The nanobody covered a patch of ribonuclease H made mostly of exposed β-strands, together with a neighboring loop and the beginning of a helix. The surface mixed aromatic and aliphatic side chains with charged ones.

Target sequence: MTEIVEIFTDGACRGNPGPGGWGALLCYQGREKTLSGAESKTTNNRMELMAAIRALETLKRPCRVHLTTDSQYLRQGITCWLSNWKRRGWKTANRQPVKNIDLWQRLDQVAAQHRIEWFWVRGHEGHPGNERADALARSAITNGEEK

Starting nanobody: QVQLQESGGGLVQAGGSLRLSCAASERTDSIYAMGWFRQGPGKEREFAAAITWGGSFKYYADSVKGRFTISRDNDKNTVYLQMNSLKPDDTAVYYCAALRGLNGNEYPLPGAYDYWGQGTQVTVSS

Folding the sequences together gives this model.
């Protein structure tokens, strides 16, 4: 059986830094699971990373994953930066620390446990999974503020 | 590369049903979604239905919503289009198509799809 977990993630933030949220929708064999979270002082890029990290961490066994996001930051990191960072001991070309290194390392470790195909989409253009992930992310910010 | 093969077309009376199949070959490319398009005589190719590769989301053109059901069989790399309550206006060549997601994200647009089948004729008589 070729069973695929379909994951949709998004991050949102009101400022840079500011209140932020992340959301993920996981779909498998007709079942859905939603995840979300908020942080009072964060950035959009950190929330995009958190959405992918937390979605993958919830998987209890090695899975074949289709992960869809509209984040160009994740796209650049996954397709270009990550291999160079790992080769250079997690330093930029100017020997500065990698920005968001804590989350990039966490993502690299959890992603290695799965067979992931990444899909890069333009935000909110007829992709109901991404629209739901966005709604989860934005709702997480609002719910956190009401406490 | 992906190769797509449609089957199941034919002649049916109005009100009848047909089930189309699209078998996808072994692939080296990532596939985000599979879709069905149709082209009537003298018309442009138009969207009918699409499904994400994992099967979690399904999309339908307004003209077929409620009558057509798209599904897929994970075990066989096959997508199906169940067509019920067929009307003469449904007469067309039906094409299976695959969307990689890297070139565009607009599932109803033929230009966004990277791979196409040869087509299968569906004819609905009045």
């Amino acid at each position: 059986m070729t069973e695929i977990v379909e994951i949709f993630t998004d991050g949102a933030c009101r400022g840079n830094p500011g209140p932020g949220g992340w959301g993920a929708l996981l779909c498998y064999q007709g079942r859905e699971k939603t995840l979300s979270g908020a942080e009072s002082k964060t950035t959009n890029n950190r929330m995009e990373l958190m959405a992918a990290i937390r979605a993958l961490e919830t998987l209890k066994r090695p899975c074949r994953v289709h992960l869809t996001t509209d984040s160009q930051y994740l796209r650049q990191g996954i397709t270009c930066w990550l291999s160079n960072w790992k080769r250079r001991g997690w330093k930029t070309a100017n020997r500065q620390p990698v920005k968001n290194i804590d989350l990039w390392q966490r993502l690299d470790q959890v992603a290695a446990q799965h067979r992931i195909e990444w899909f890069w989409v333009r935000g909110h253009e007829g992709h109901p999974g991404n629209e739901r992930a966005d709604a989860l992310a934005r709702s997480a910010i609002t719910n956190g503020e009401e406490k | 590369q992906v190769q797509l093969q449609e089957s199941g077309g034919g002649l049916v009376q109005a009100g009848g049903s047909l089930r189309l199949s699209c078998a996808a070959s072994e692939r080296t490319d990532s596939i985000y979604a599979m879709g069905w398009f149709r082209q009537g005589p003298g018309k442009e190719r138009e969207f009918a239905a699409a499904i994400t590769w994992g099967g979690s989301f399904k999309y339908y053109a307004d003209s077929v919503k409620g009558r057509f059901t798209i599904s897929r069989d994970n075990d066989k790399n096959t997508v199906y289009l169940q067509m019920n309550s067929l009307k003469p206006d449904d007469t067309a060549v039906y094409y299976c198509a695959a969307l990689r997601g890297l070139n565009g994200n607009e599932y109803p647009l033929p230009g966004a799809y990277d791979y196409w089948g040869q087509g299968t004729q569906v004819t609905v008589s009045s």

Residues are numbered sequentially along each chain, not by an antibody scheme. All structures and outcomes here reflect how a prediction model saw the interface, and none was measured in a lab.

At the start, the binder's CDR1 lay against target Glu117 and Phe119. CDR2 hydrogen-bonded to target Glu6 and rested on Phe8 and Pro128, while CDR3 reached Val121, Arg122 and His127. Edits below always refer to the binder, and each mutant was made from and compared with the working design, the best one up to that point.

Ser30→Asp with Asn105→Arg was disfavored by the calculation. Ser30 had hydrogen-bonded to target Glu117 and touched Phe119, while Asn105 had rested on Val121 and His127. The mutant could not be placed reliably. An aspartate might repel Glu117, and an arginine might be unwelcome near target Arg122, but the two effects were not separated.

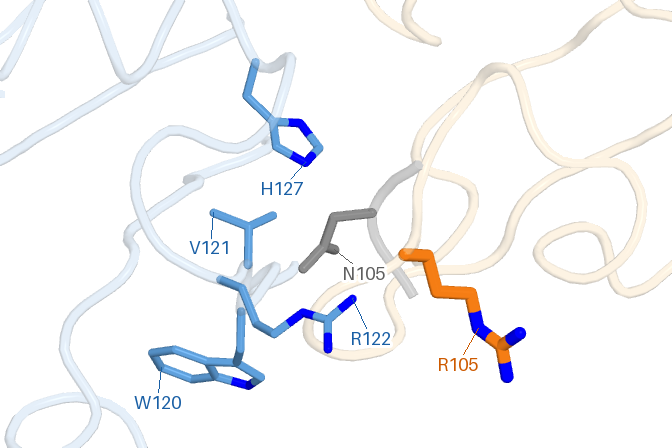
Asn105→Arg overlaid on the earlier pose near target Val121, Arg122 and His127, with the old side chain gray, the new one orange and target residues blue. In every panel, a dashed line is a polar contact in that particular model; the text counts only contacts that most of the models share.

Thr52→Ser with Gly54→Leu sharply decreased predicted affinity. Both original residues had hydrogen-bonded to target Glu6, the glycine through its backbone, and no dependable pose emerged without them. Serine keeps a hydroxyl, so the likelier culprit was leucine crowding or reshaping the loop, though neither edit was tested alone.

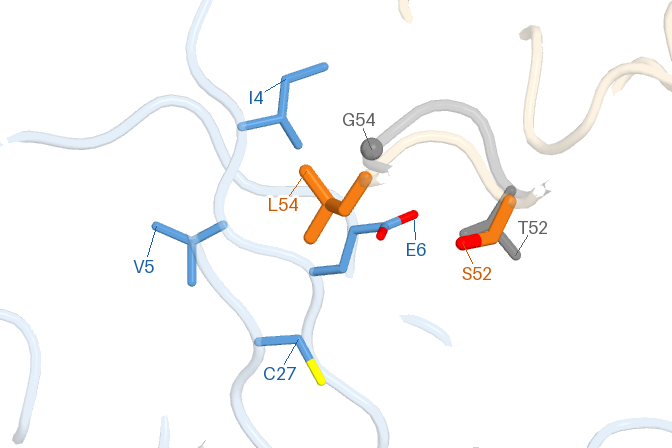
Gly54→Leu and Thr52→Ser overlaid on the earlier pose beside target Ile4, Glu6 and Cys27.

Asn105→Ile increased predicted affinity and became part of the working design. Isoleucine sat against target Val121 and His127, as asparagine had, but the backbone hydrogen bond to His127 disappeared. So did the packing of binder Tyr32 on His127 and the salt bridge from binder Glu106 to target Arg122. A gain despite those losses suggested that a nonpolar side chain suited the valine and the face of the histidine ring better than an amide did.

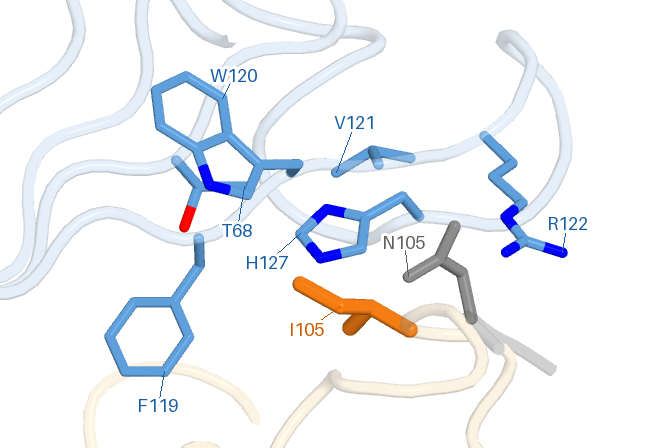
Asn105→Ile among target Phe119, Val121, Arg122 and His127.

With Ile105→Asp, predicted affinity was much lower. The aspartate lost contact with target Val121 and only grazed His127. A carboxylate is costly to strip of water, and this spot apparently offered little in return.

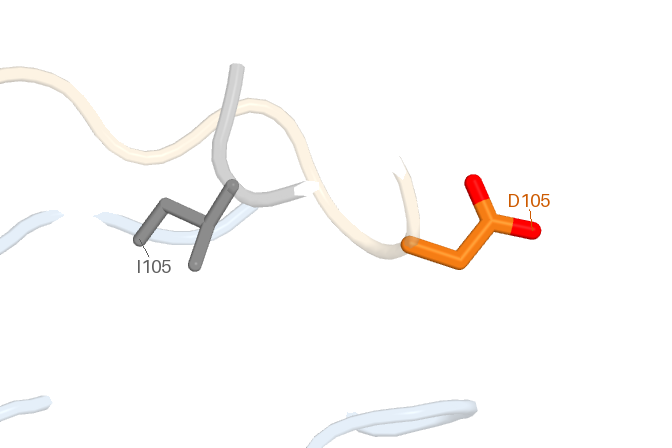
Ile105→Asp with the old binder overlaid on the new pose, where no target residue is close enough to be drawn.

Gly55→Phe was predicted to be strongly deleterious. The glycine had made only light contact with target Glu6 in the working design, yet the mutant had no trustworthy pose. A ring probably did not fit where this CDR2 turn approached the strand. A residue with little contact does not necessarily have room to grow.

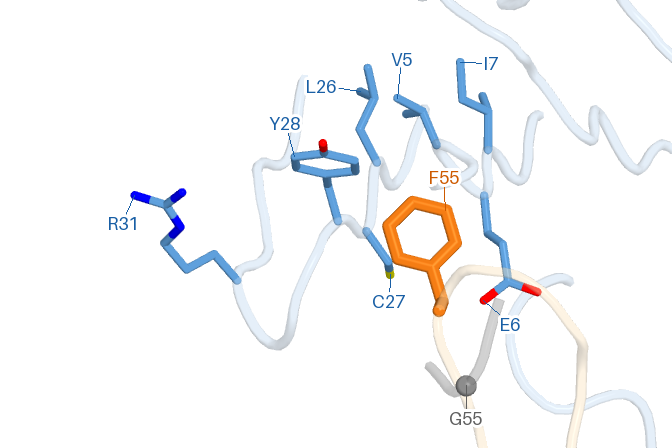
Gly55→Phe overlaid on the earlier pose near target Glu6, Cys27 and Tyr28.

The calculation heavily disfavored Gly54→Val with Phe57→Tyr. Gly54 had supplied a backbone hydrogen bond to target Glu6, and Phe57 had lain across Phe8, Leu25, Pro128 and Gly129. The resulting placement was too uncertain to interpret. Valine may have strained the turn, or the added hydroxyl may have suited that nonpolar patch poorly.

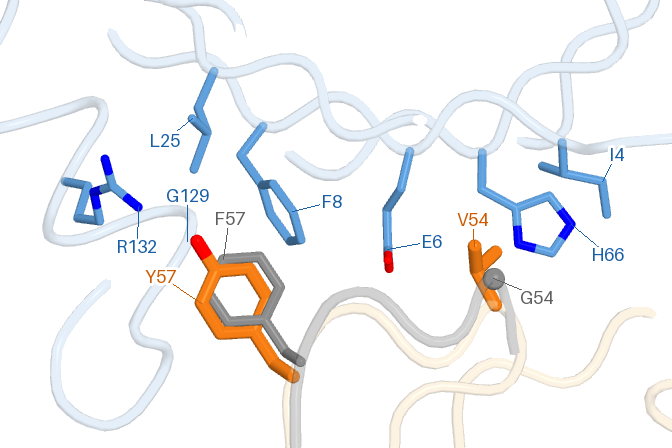
Gly54→Val and Phe57→Tyr near target Glu6, Phe8, Leu25 and Gly129.

Ile105→Tyr lowered predicted affinity. Tyrosine still leaned on target Val121 and His127, and binder Arg27 no longer sat close to the like-charged target Arg64, so the contacts did not explain the decline. A compact aliphatic group may simply have fitted better than a long, polar-tipped ring.

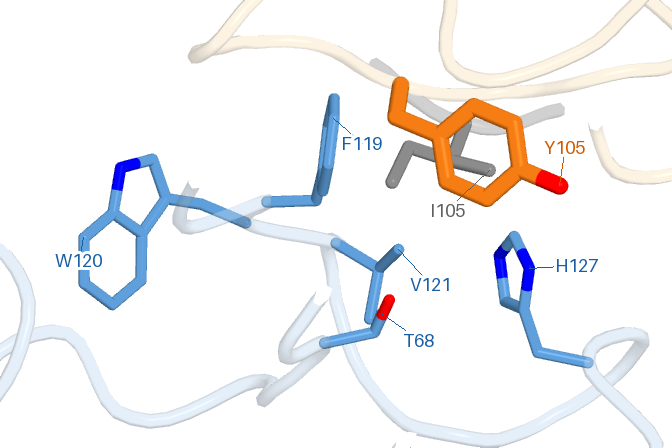
Ile105→Tyr beside target Phe119, Val121 and His127.

For Tyr32→Val with Phe57→Asp, predicted affinity fell steeply. Tyr32 had rested on target Phe119 and Phe57 on the patch around Phe8, and the mutant found no convincing pose. Shortening one aromatic residue and replacing the other with a charge plausibly weakened both nonpolar contacts, in unknown proportions.

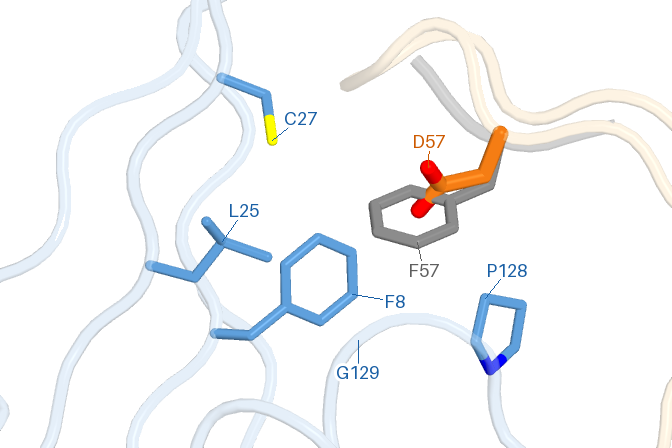
Phe57→Asp overlaid on the earlier pose against target Phe8, Leu25 and Pro128.

Ser56→Ala with Gly111→Ser was predicted to be beneficial, and both edits were carried forward. Alanine gave up the serine's side-chain hydrogen bond to target Glu6 but kept the backbone one. It still packed against Glu6 and Cys27 and now touched Phe8 too, a reasonable setting for a methyl group. Position 111 in CDR3 had no consistent target contact before or after. That made the alanine the easier explanation, although an indirect contribution from Ser111 could not be excluded.

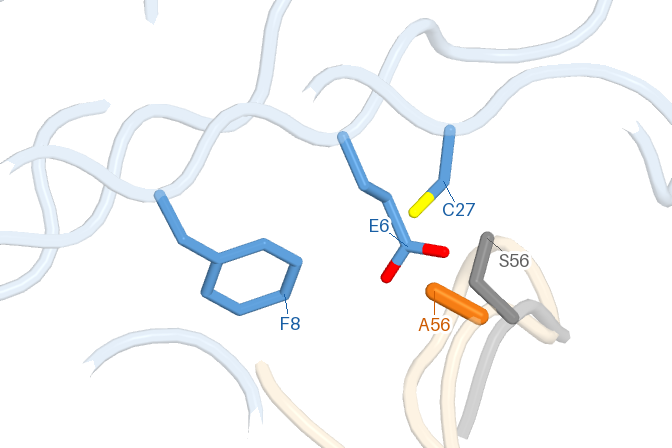
Ser56→Ala next to target Glu6, Phe8 and Cys27.

Predicted affinity was higher with Trp53→Ala and Phe57→Val, and the pair joined the working design. Tryptophan had covered target Ile4 and His66, whereas alanine only brushed those residues and Glu6. Valine kept Phe8 and Pro128 but no longer reached Leu25 or Gly129. Meanwhile, binder Tyr32 gained a hydrogen bond to target Thr68. Removing bulk may have let the loops settle more comfortably on the sheet, though neither edit could be credited individually.

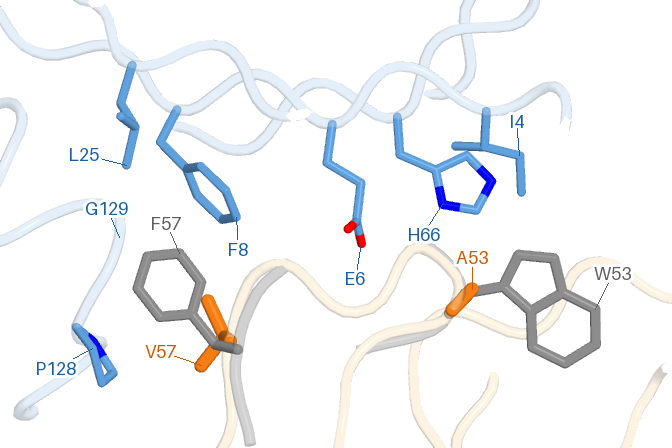
Trp53→Ala and Phe57→Val near target Ile4, Phe8, His66 and Pro128.

Gly55→Ser was predicted to be about neutral and was not kept. Serine preserved the backbone hydrogen bond that the glycine was by then making to target Glu6, and binder Ile105 picked up contact with target Phe119 to no clear benefit. Together with the phenylalanine result, this suggested room for a small side chain at most.

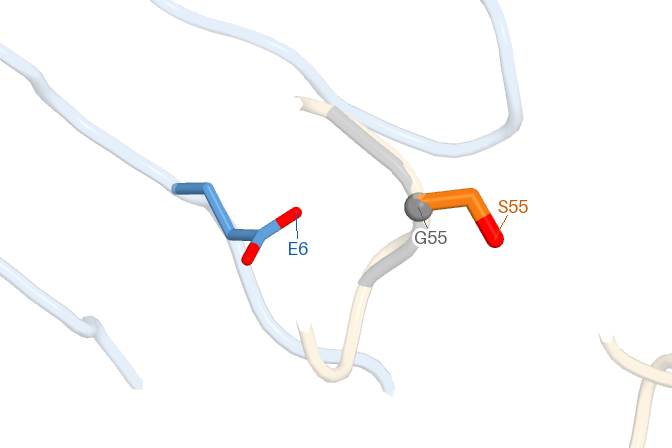
Gly55→Ser beside target Glu6.

Val57→Arg caused a large drop in predicted affinity. Valine had nestled against target Phe8 and Pro128, while the arginine mutant could not be positioned with any certainty. A long, charged side chain was probably a poor match for this nonpolar spot, especially with target Arg132 nearby.

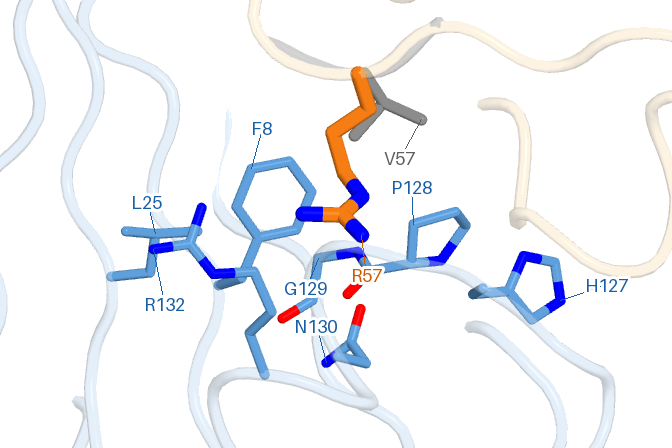
Val57→Arg overlaid on the earlier pose near target Phe8, Pro128 and Arg132.

Tyr32→Phe was strongly disfavored by the calculation. The ring still packed on target Phe119 and also touched Thr68, but it could no longer hydrogen-bond to that threonine. Since the edit removed only a hydroxyl, this was good evidence that the polar link mattered in the modelled interface.

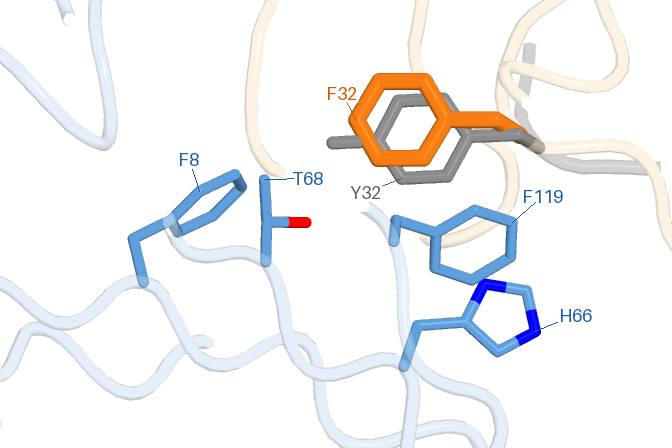
Tyr32→Phe beside target Thr68 and Phe119.

Tyr59→Arg with Gly101→Leu left predicted affinity far lower. Tyr59 had lain against target Pro128, and Gly101 in CDR3 had just skimmed Phe119. No reliable pose resulted. Losing a favorable ring-on-proline contact could account for this, as could forcing leucine into a tight space.

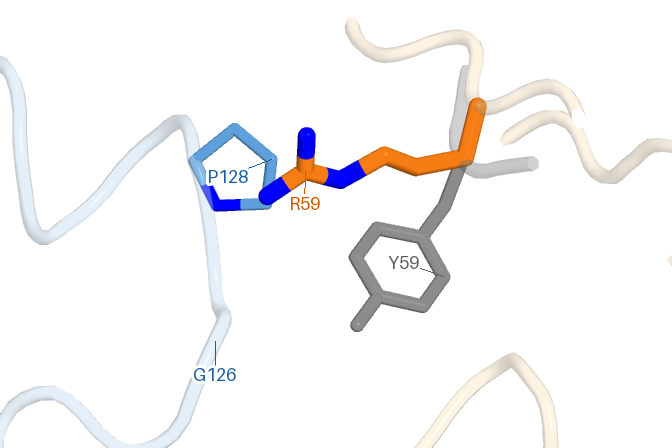
Tyr59→Arg near target Gly126 and Pro128.

Tyr32→Arg was predicted to be highly deleterious. The tyrosine had both bonded to target Thr68 and packed on Phe119, and its replacement left the complex without a credible pose. Arginine can donate hydrogen bonds, but its flexible, charged side chain apparently could not stand in for a hydroxyl held on a rigid ring.

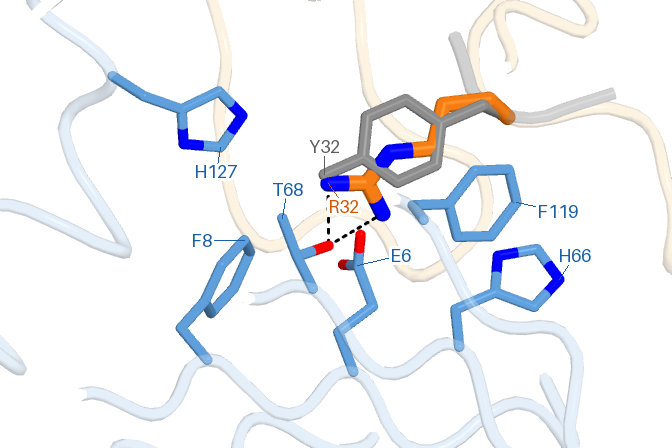
Tyr32→Arg overlaid on the earlier pose near target His66, Thr68 and Phe119.

The best design overall carried Trp53→Ala, Ser56→Ala, Phe57→Val, Asn105→Ile and Gly111→Ser. Its predicted affinity was far higher than that of the starting nanobody, and its interface was modelled with confidence.

Final nanobody: QVQLQESGGGLVQAGGSLRLSCAASERTDSIYAMGWFRQGPGKEREFAAAITAGGAVKYYADSVKGRFTISRDNDKNTVYLQMNSLKPDDTAVYYCAALRGLNGIEYPLPSAYDYWGQGTQVTVSS

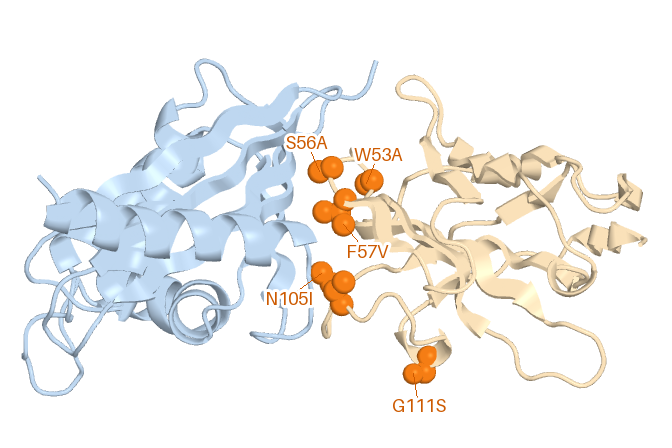
The whole final complex, with the target pale blue, the binder pale orange and side chains that differ from the start shown as orange spheres.

Overall, the predictions favored a compact CDR2 wrapped around target Glu6, with hydrogen bonds from binder Thr52 and the backbone of positions 54 to 56. That meant glycine at 54, glycine or serine at 55, and, on the evidence of paired edits, alanine at 53 and 56. They favored nonpolar cover for target Phe8 and Pro128, supplied by binder Val57 with Tyr59 also on the proline. Binder position 32 called for tyrosine, with its ring on target Phe119 and its hydroxyl on Thr68, and position 105 did best with isoleucine against target Val121 and His127. Polar links from binder Ser30 to target Glu117 and binder Glu106 to target Arg122 were present in the final model, though their value was never isolated. The changes to avoid, by these calculations, were bulk at 55 and probably 54, charge at 32, 57 or 105, and loss of the Tyr32 hydroxyl.